# A minibinder on the sheet face of a DUF7668 protein

The surface covered by this minibinder consists mainly of β-strands, bordered by loops and a stretch of helix. It belongs to a DUF7668 domain-containing protein from Propionibacterium acidifaciens, and it mixes acidic and basic side chains with a few aromatic and aliphatic ones. Every structure and binding effect described here was predicted by computation, not measured.

Target sequence (possibly one domain of the protein): MIRNENLPSSLVSSIQRIIDLIVEHNWAELSKDAPNSRVQWADMERELNSYGEDYATLPDDFIEKTHFGRLTSGGYWIDCPLWVVGHKTSDLEVQMEAFQKDSDAKWDIQIDDIRVP

Starting binder, 93 residues: SIDELVKLIEEVLKNPEKLTEETLEKLKELLKKEMEINEKEVIREIIRQLAKRYGSKKSGKLARSLEDSLKKGRKFTPEYVLRQISRYAQIPD

Each mutant was made from the incumbent, the best design up to that point, and was compared with it. The first incumbent was the starting binder, which could not be placed on the target with confidence.

## Helix 5 of the binder

The first mutant carried Arg87Gln, which removed a positive charge from helix 5. Without a reliable pose, the arginine had no known partners. Predicted binding was weaker, and the edit was dropped. The mutant's placement was just as uncertain, so no contact could explain the difference.

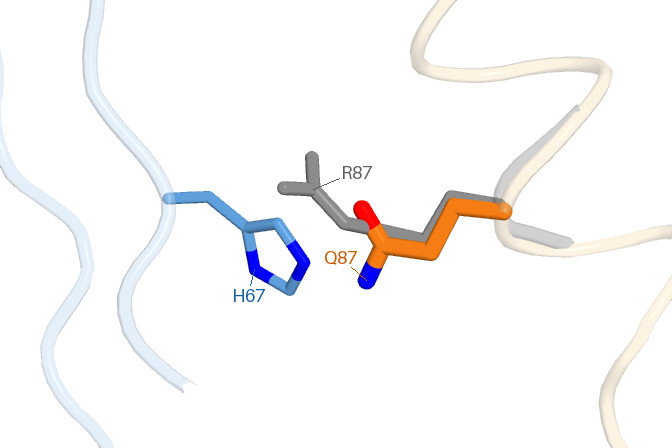
Arg87Gln near target His67, with the old binder laid onto the new pose, the old side chain in gray, the new one in orange and target residues in blue. These views use one predicted model apiece and draw its polar contacts as dashes; the text counts only contacts that most of the models share.

Ser86Lys put a long, basic side chain one position earlier, where the serine likewise had no assignable contacts. The result was a predicted loss. This mutant also lacked a dependable pose, leaving the cause open.

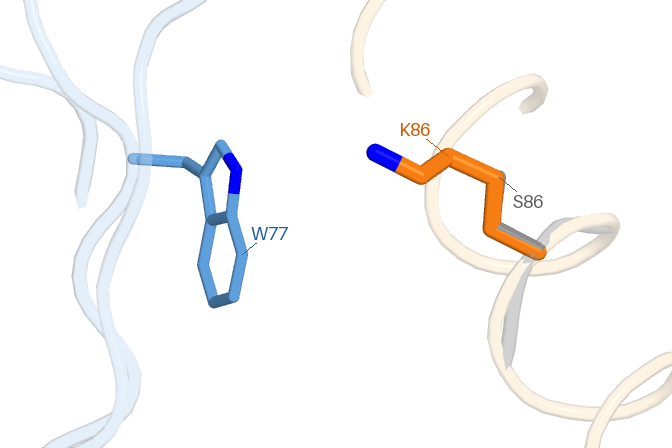
Ser86Lys near target Trp77, with the old binder superimposed on the new pose.

Arg87Tyr exchanged the arginine, its partners still unknown, for an aromatic ring. Predicted binding weakened, and the starting design remained the incumbent. Again there was no trustworthy interface to interpret.

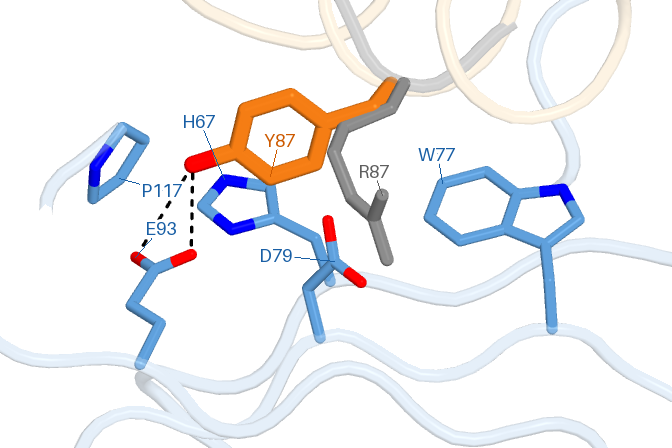
Arg87Tyr with target His67, Trp77, Asp79, Glu93 and Pro117, the old binder overlaid on the new pose.

Tyr80Trp enlarged an aromatic residue earlier in the helix, also without established contacts. It brought a predicted gain and became the incumbent. The binder now had a credible pose, with Trp80 lying against target Arg38. An indole offers a broad face for an arginine to rest on, which may have helped fix the binder in place.

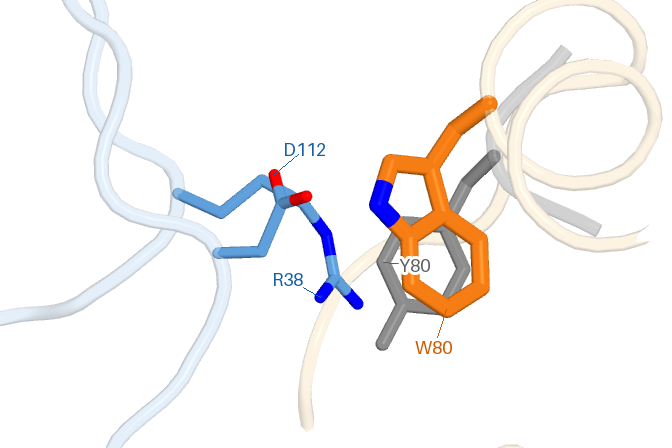
Tyr80Trp beside target Arg38 and Asp112.

Arg87Tyr was then tested on the Trp80 background. Here Arg87 rested on target Trp77, formed salt bridges with Asp79 and Asp112, and hydrogen-bonded to the backbone of Met96. The predicted loss was large, and the edit was discarded. The mutant had no well-defined pose. Tyrosine can pack against a ring but cannot form salt bridges, so the charge pairing had probably helped hold the complex together.

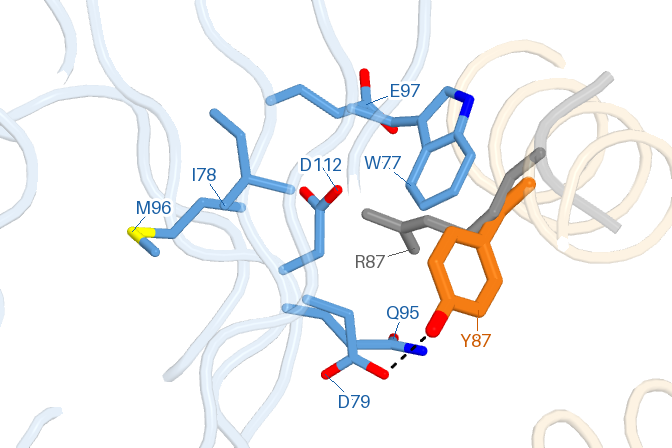
Arg87Tyr among target Trp77, Ile78, Asp79, Gln95, Met96, Glu97 and Asp112.

## Helix 4 and the binder's loops

Ser69Tyr placed a bulky ring on helix 4, where the serine only grazed target Arg38 and Asp113. Predicted binding was much weaker, and Ser69 stayed. The binder could no longer be positioned reliably. The serine's light contact may have concealed a tight space with no room for a ring.

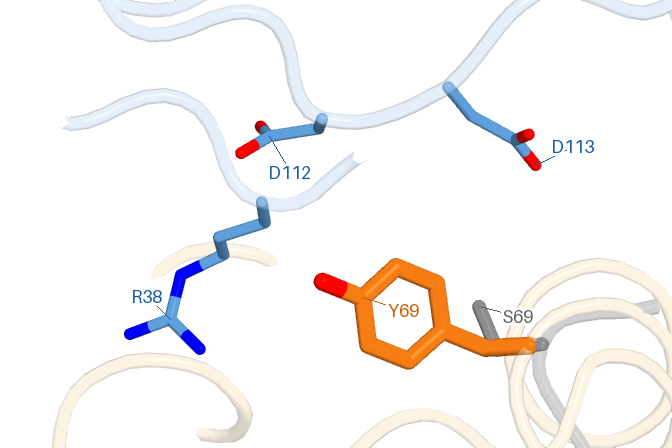
Ser69Tyr near target Arg38, Asp112 and Asp113.

The next mutant combined Asp68Ser in helix 4 with Ile91Met in the loop after helix 5. Asp68 had formed a salt bridge with target Arg115, and Ile91 had leaned on target Trp77. Together they gave a large predicted gain, and both were carried forward. Ser68 hydrogen-bonded to target Asp113, while Met91 kept the contact with Trp77.

Elsewhere, binder Arg74 traded a salt bridge with target Asp43 for a hydrogen bond to the Asp112 backbone, and Trp80 settled against Asp112. Binder Arg87 lost its bond to the Met96 backbone, and binder Pro92 left target Met1. A neutral hydroxyl may suit the neighborhood of Asp113 better than a carboxylate, and flexible methionine may fit the indole better than branched isoleucine. Neither edit was tested alone, so the credit could not be divided.

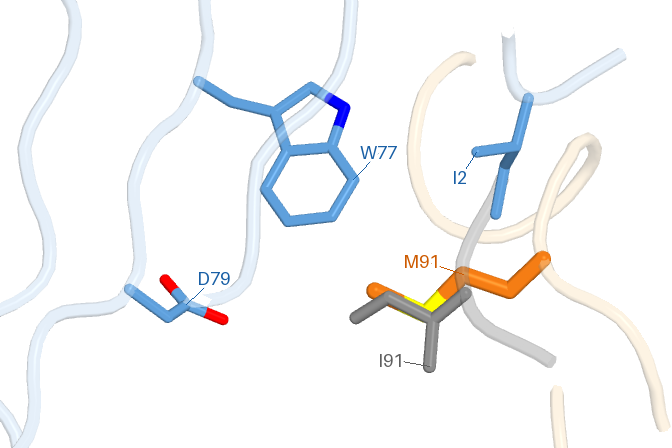
Ile91Met with target Ile2, Trp77 and Asp79.

Lys75Pro altered the loop between helices 4 and 5, where the lysine's backbone hydrogen-bonded to target Arg38. Predicted binding was stronger, making this the new incumbent. Pro75 preserved that bond, although neighboring Arg74 lost its packing on Arg38 and its bond to the Asp112 backbone. The contacts thus did not explain the gain. Proline may have stiffened the loop in a useful shape, or removing a positive charge near Arg38 may have helped.

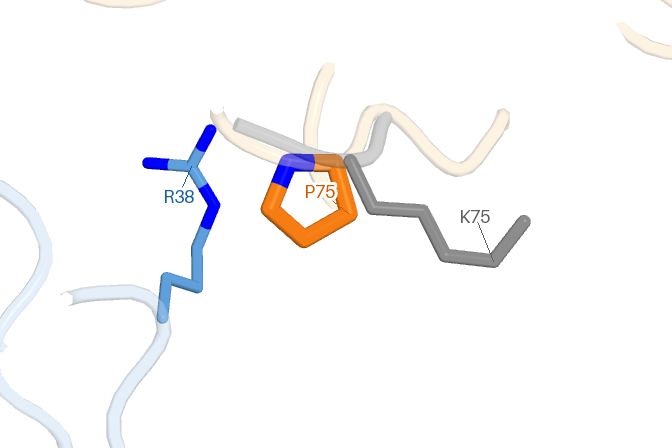
Lys75Pro next to target Arg38.

## Helix 5 against the target's sheet and adjoining loop

Gln84Glu turned an amide that hydrogen-bonded to target Glu97 into a carboxylate of nearly the same shape. A predicted loss followed, and the glutamine was retained. Glu84 made no lasting contact with the target. The likely reason was that a carboxylate cannot donate the hydrogen bond and would be repelled by Glu97.

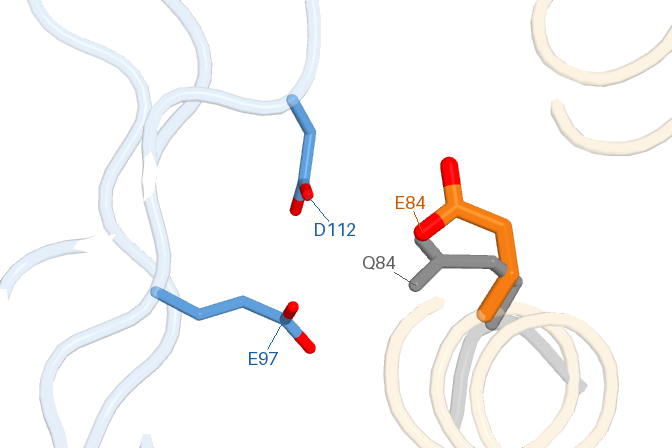
Gln84Glu near target Glu97 and Asp112.

Arg87Lys changed the shape of a basic side chain that, in this incumbent, packed against target Trp77 and paired with Asp79. Predicted binding was essentially unchanged, so the incumbent kept its arginine. Lys87 reproduced both interactions. Binder Arg74 regained its bond to the Asp112 backbone, while Gln84 lost its bond to Glu97. A positive charge on a long, flexible stem appeared to matter more than the guanidinium group itself.

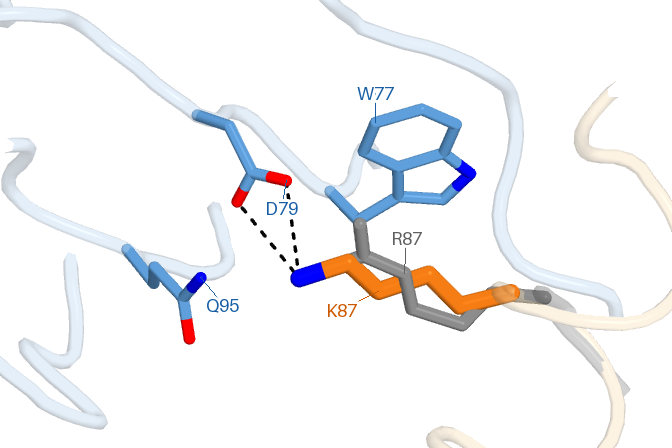
Arg87Lys with target Trp77, Asp79 and Gln95.

Ser86Glu lengthened a side chain that had only brushed target Thr72 and gave it a negative charge. This was a predicted gain, and the edit joined the incumbent. Glu86 packed against target Leu71 and hydrogen-bonded to both the side chain and the backbone of Thr72. Glutamate probably supplied the reach that serine lacked, along with acceptors for the threonine's hydroxyl and backbone amide.

The rest of the interface shifted too. Binder Leu24 came against Thr72, and Arg74 recovered its contacts with Arg38 and the Asp112 backbone while leaving Val39. Binder Lys72 let go of target Asp113 and the Ile114 backbone.

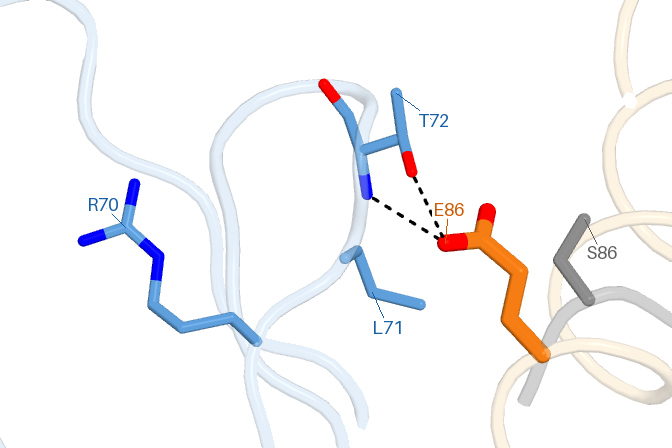
Ser86Glu beside target Arg70, Leu71 and Thr72.

Glu86Arg reversed the charge of the residue now engaging target Leu71 and Thr72. Predicted binding became far weaker, and the glutamate stayed. No reliable pose remained. Arginine cannot replace a carboxylate as a hydrogen-bond acceptor, and it would bring positive charge near target Arg70. The earlier predicted loss with lysine was consistent with this reading, though that comparison lacked a dependable pose.

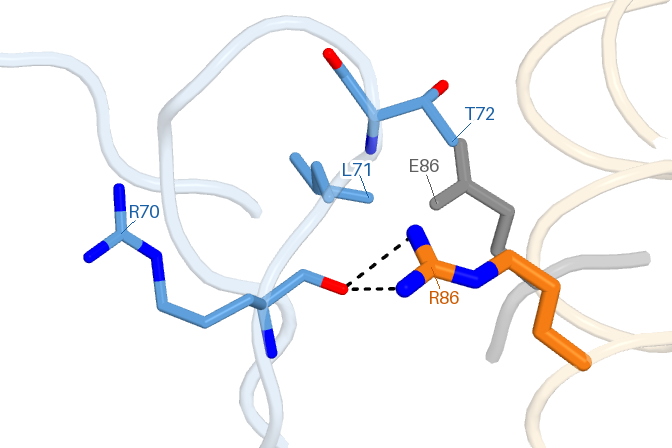
Glu86Arg beside target Arg70, Leu71 and Thr72.

Gln84Arg and Gln90Tyr were introduced together. Gln84 had bonded to target Glu97, while Gln90 had packed against Trp77 and hydrogen-bonded to both that residue and the Arg70 backbone. The pair produced a predicted loss and was set aside. Arg84 only skimmed target Trp77, Gln95 and Asp112, forming no salt bridge with Glu97, and Tyr90 made just a glancing contact with Met1.

Binder Arg87 also lost links to Asp112 and the Met96 backbone, which it had regained by this stage. Arg74 moved from Arg38 to Val39, and Lys72 returned to Asp113 and Ile114. The larger side chains seemed unable to reproduce the glutamines' hydrogen bonds, but either edit could have caused the loss.

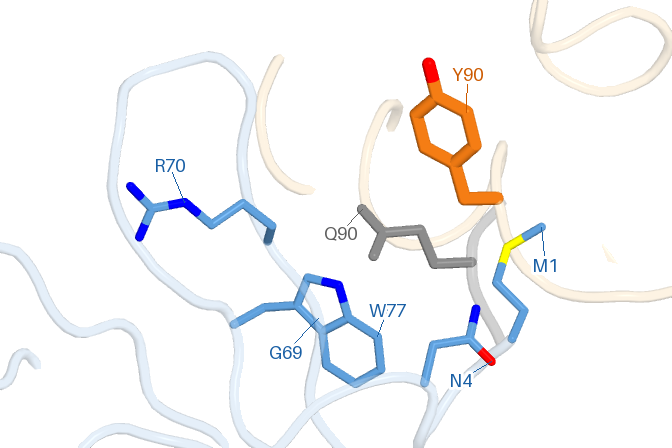
Gln90Tyr with target Met1, Asn4, Gly69, Arg70 and Trp77.

Trp80Gln removed the indole that lay against target Arg38 and by now hydrogen-bonded to Asp112. Predicted binding was weaker, so Trp80 was kept. Gln80 still packed on Arg38 but missed Asp112. Renewed contacts from binder Lys72 and Arg74 did not compensate, nor did separating binder Arg64 from the like charge of target Arg115. Tryptophan, favored over both tyrosine and glutamine, probably combined a broad face with a well-placed donor.

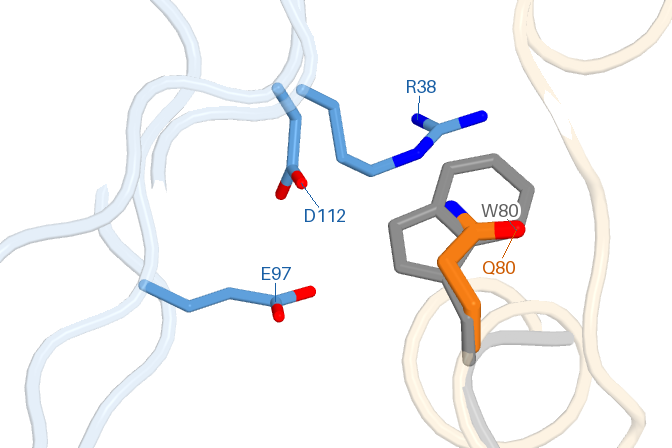
Trp80Gln among target Arg38, Glu97 and Asp112.

## Helices 2, 4 and 5 across the site

Leu24Asn made a polar substitution in helix 2, where the leucine rested on target Thr72. It made no appreciable difference to predicted binding and was not adopted. Asn24 packed on the same threonine, as Glu86 now did too. This contact apparently did not require a hydrophobic side chain.

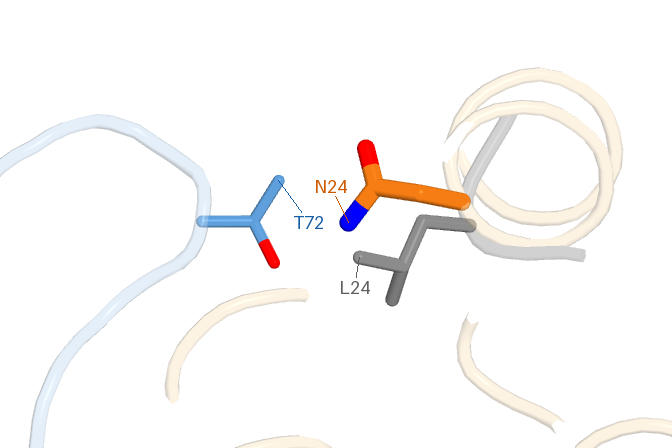
Leu24Asn against target Thr72.

Ser65Leu in helix 4 was paired with Arg87Tyr. Ser65 had lightly touched target Gln95 and Arg115, while Arg87 had engaged Trp77, Asp79, Asp112 and the Met96 backbone. The mutant showed a large predicted loss, and neither edit was kept. Leu65 packed against Arg115. Tyr87 stayed on Trp77 but made none of the arginine's polar interactions, and binder Gln90 and Met91 both lost hold of Trp77. Lys72 and Arg74 picked up the same contacts as in the Trp80Gln mutant. Given its earlier results alone, Arg87Tyr was the likelier cause, and the effect of Ser65Leu remained unknown.

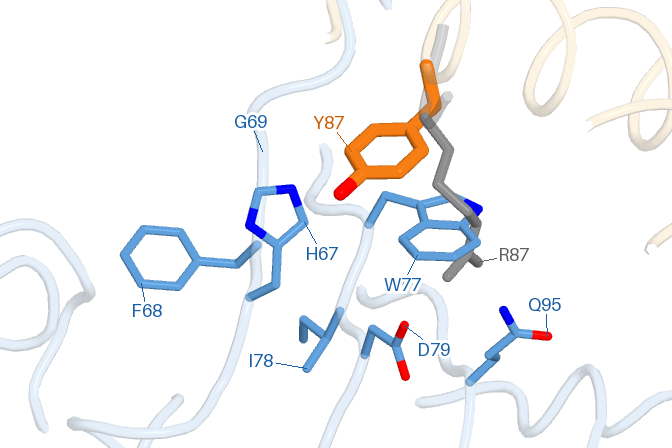
Arg87Tyr with target His67, Phe68, Gly69, Trp77, Ile78, Asp79 and Gln95.

## The whole interface

The best design was the incumbent established by Ser86Glu, carrying Asp68Ser, Lys75Pro, Tyr80Trp, Ser86Glu and Ile91Met. Its predicted binding was far stronger than that of the starting binder, and its interface was modelled with confidence.

Final binder: SIDELVKLIEEVLKNPEKLTEETLEKLKELLKKEMEINEKEVIREIIRQLAKRYGSKKSGKLARSLESSLKKGRPFTPEWVLRQIERYAQMPD

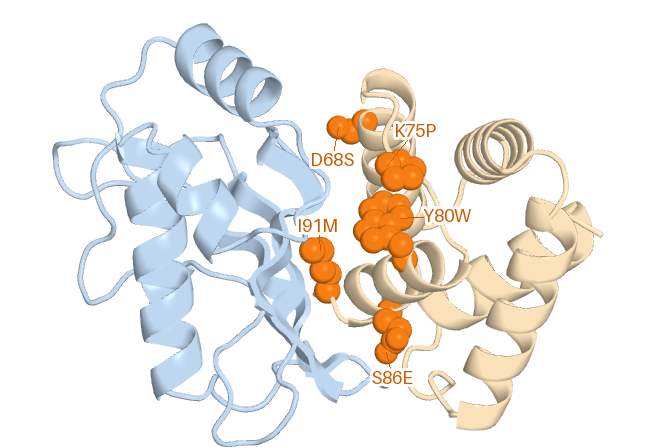
The final complex, with the target in pale blue, the binder in pale orange and side chains that differ from the start as orange spheres.

The predictions favored an interface built around binder helix 5. Position 87 needed a long, basic side chain, arginine or lysine, to lie on target Trp77 and pair with Asp79. Tryptophan was preferred at 80, against Arg38 and Asp112, and glutamate at 86, reaching Leu71 and Thr72. Glutamine suited position 84 opposite Glu97. Gln90 and Met91 added to the cover on Trp77, though neither was varied alone. Arg83, never edited, paired with Glu97 and packed against Leu71 and Phe99.

Outside that helix, the models favored proline at 75 and small hydroxyl side chains on helix 4, with Ser69 bonding to target Arg38 and Ser68, introduced alongside Met91, bonding to Asp113. Position 24 accepted leucine or asparagine. The predictions argued against tyrosine at 69 or 87, a positive charge at 86, a negative charge at 84, and a smaller side chain in place of Trp80.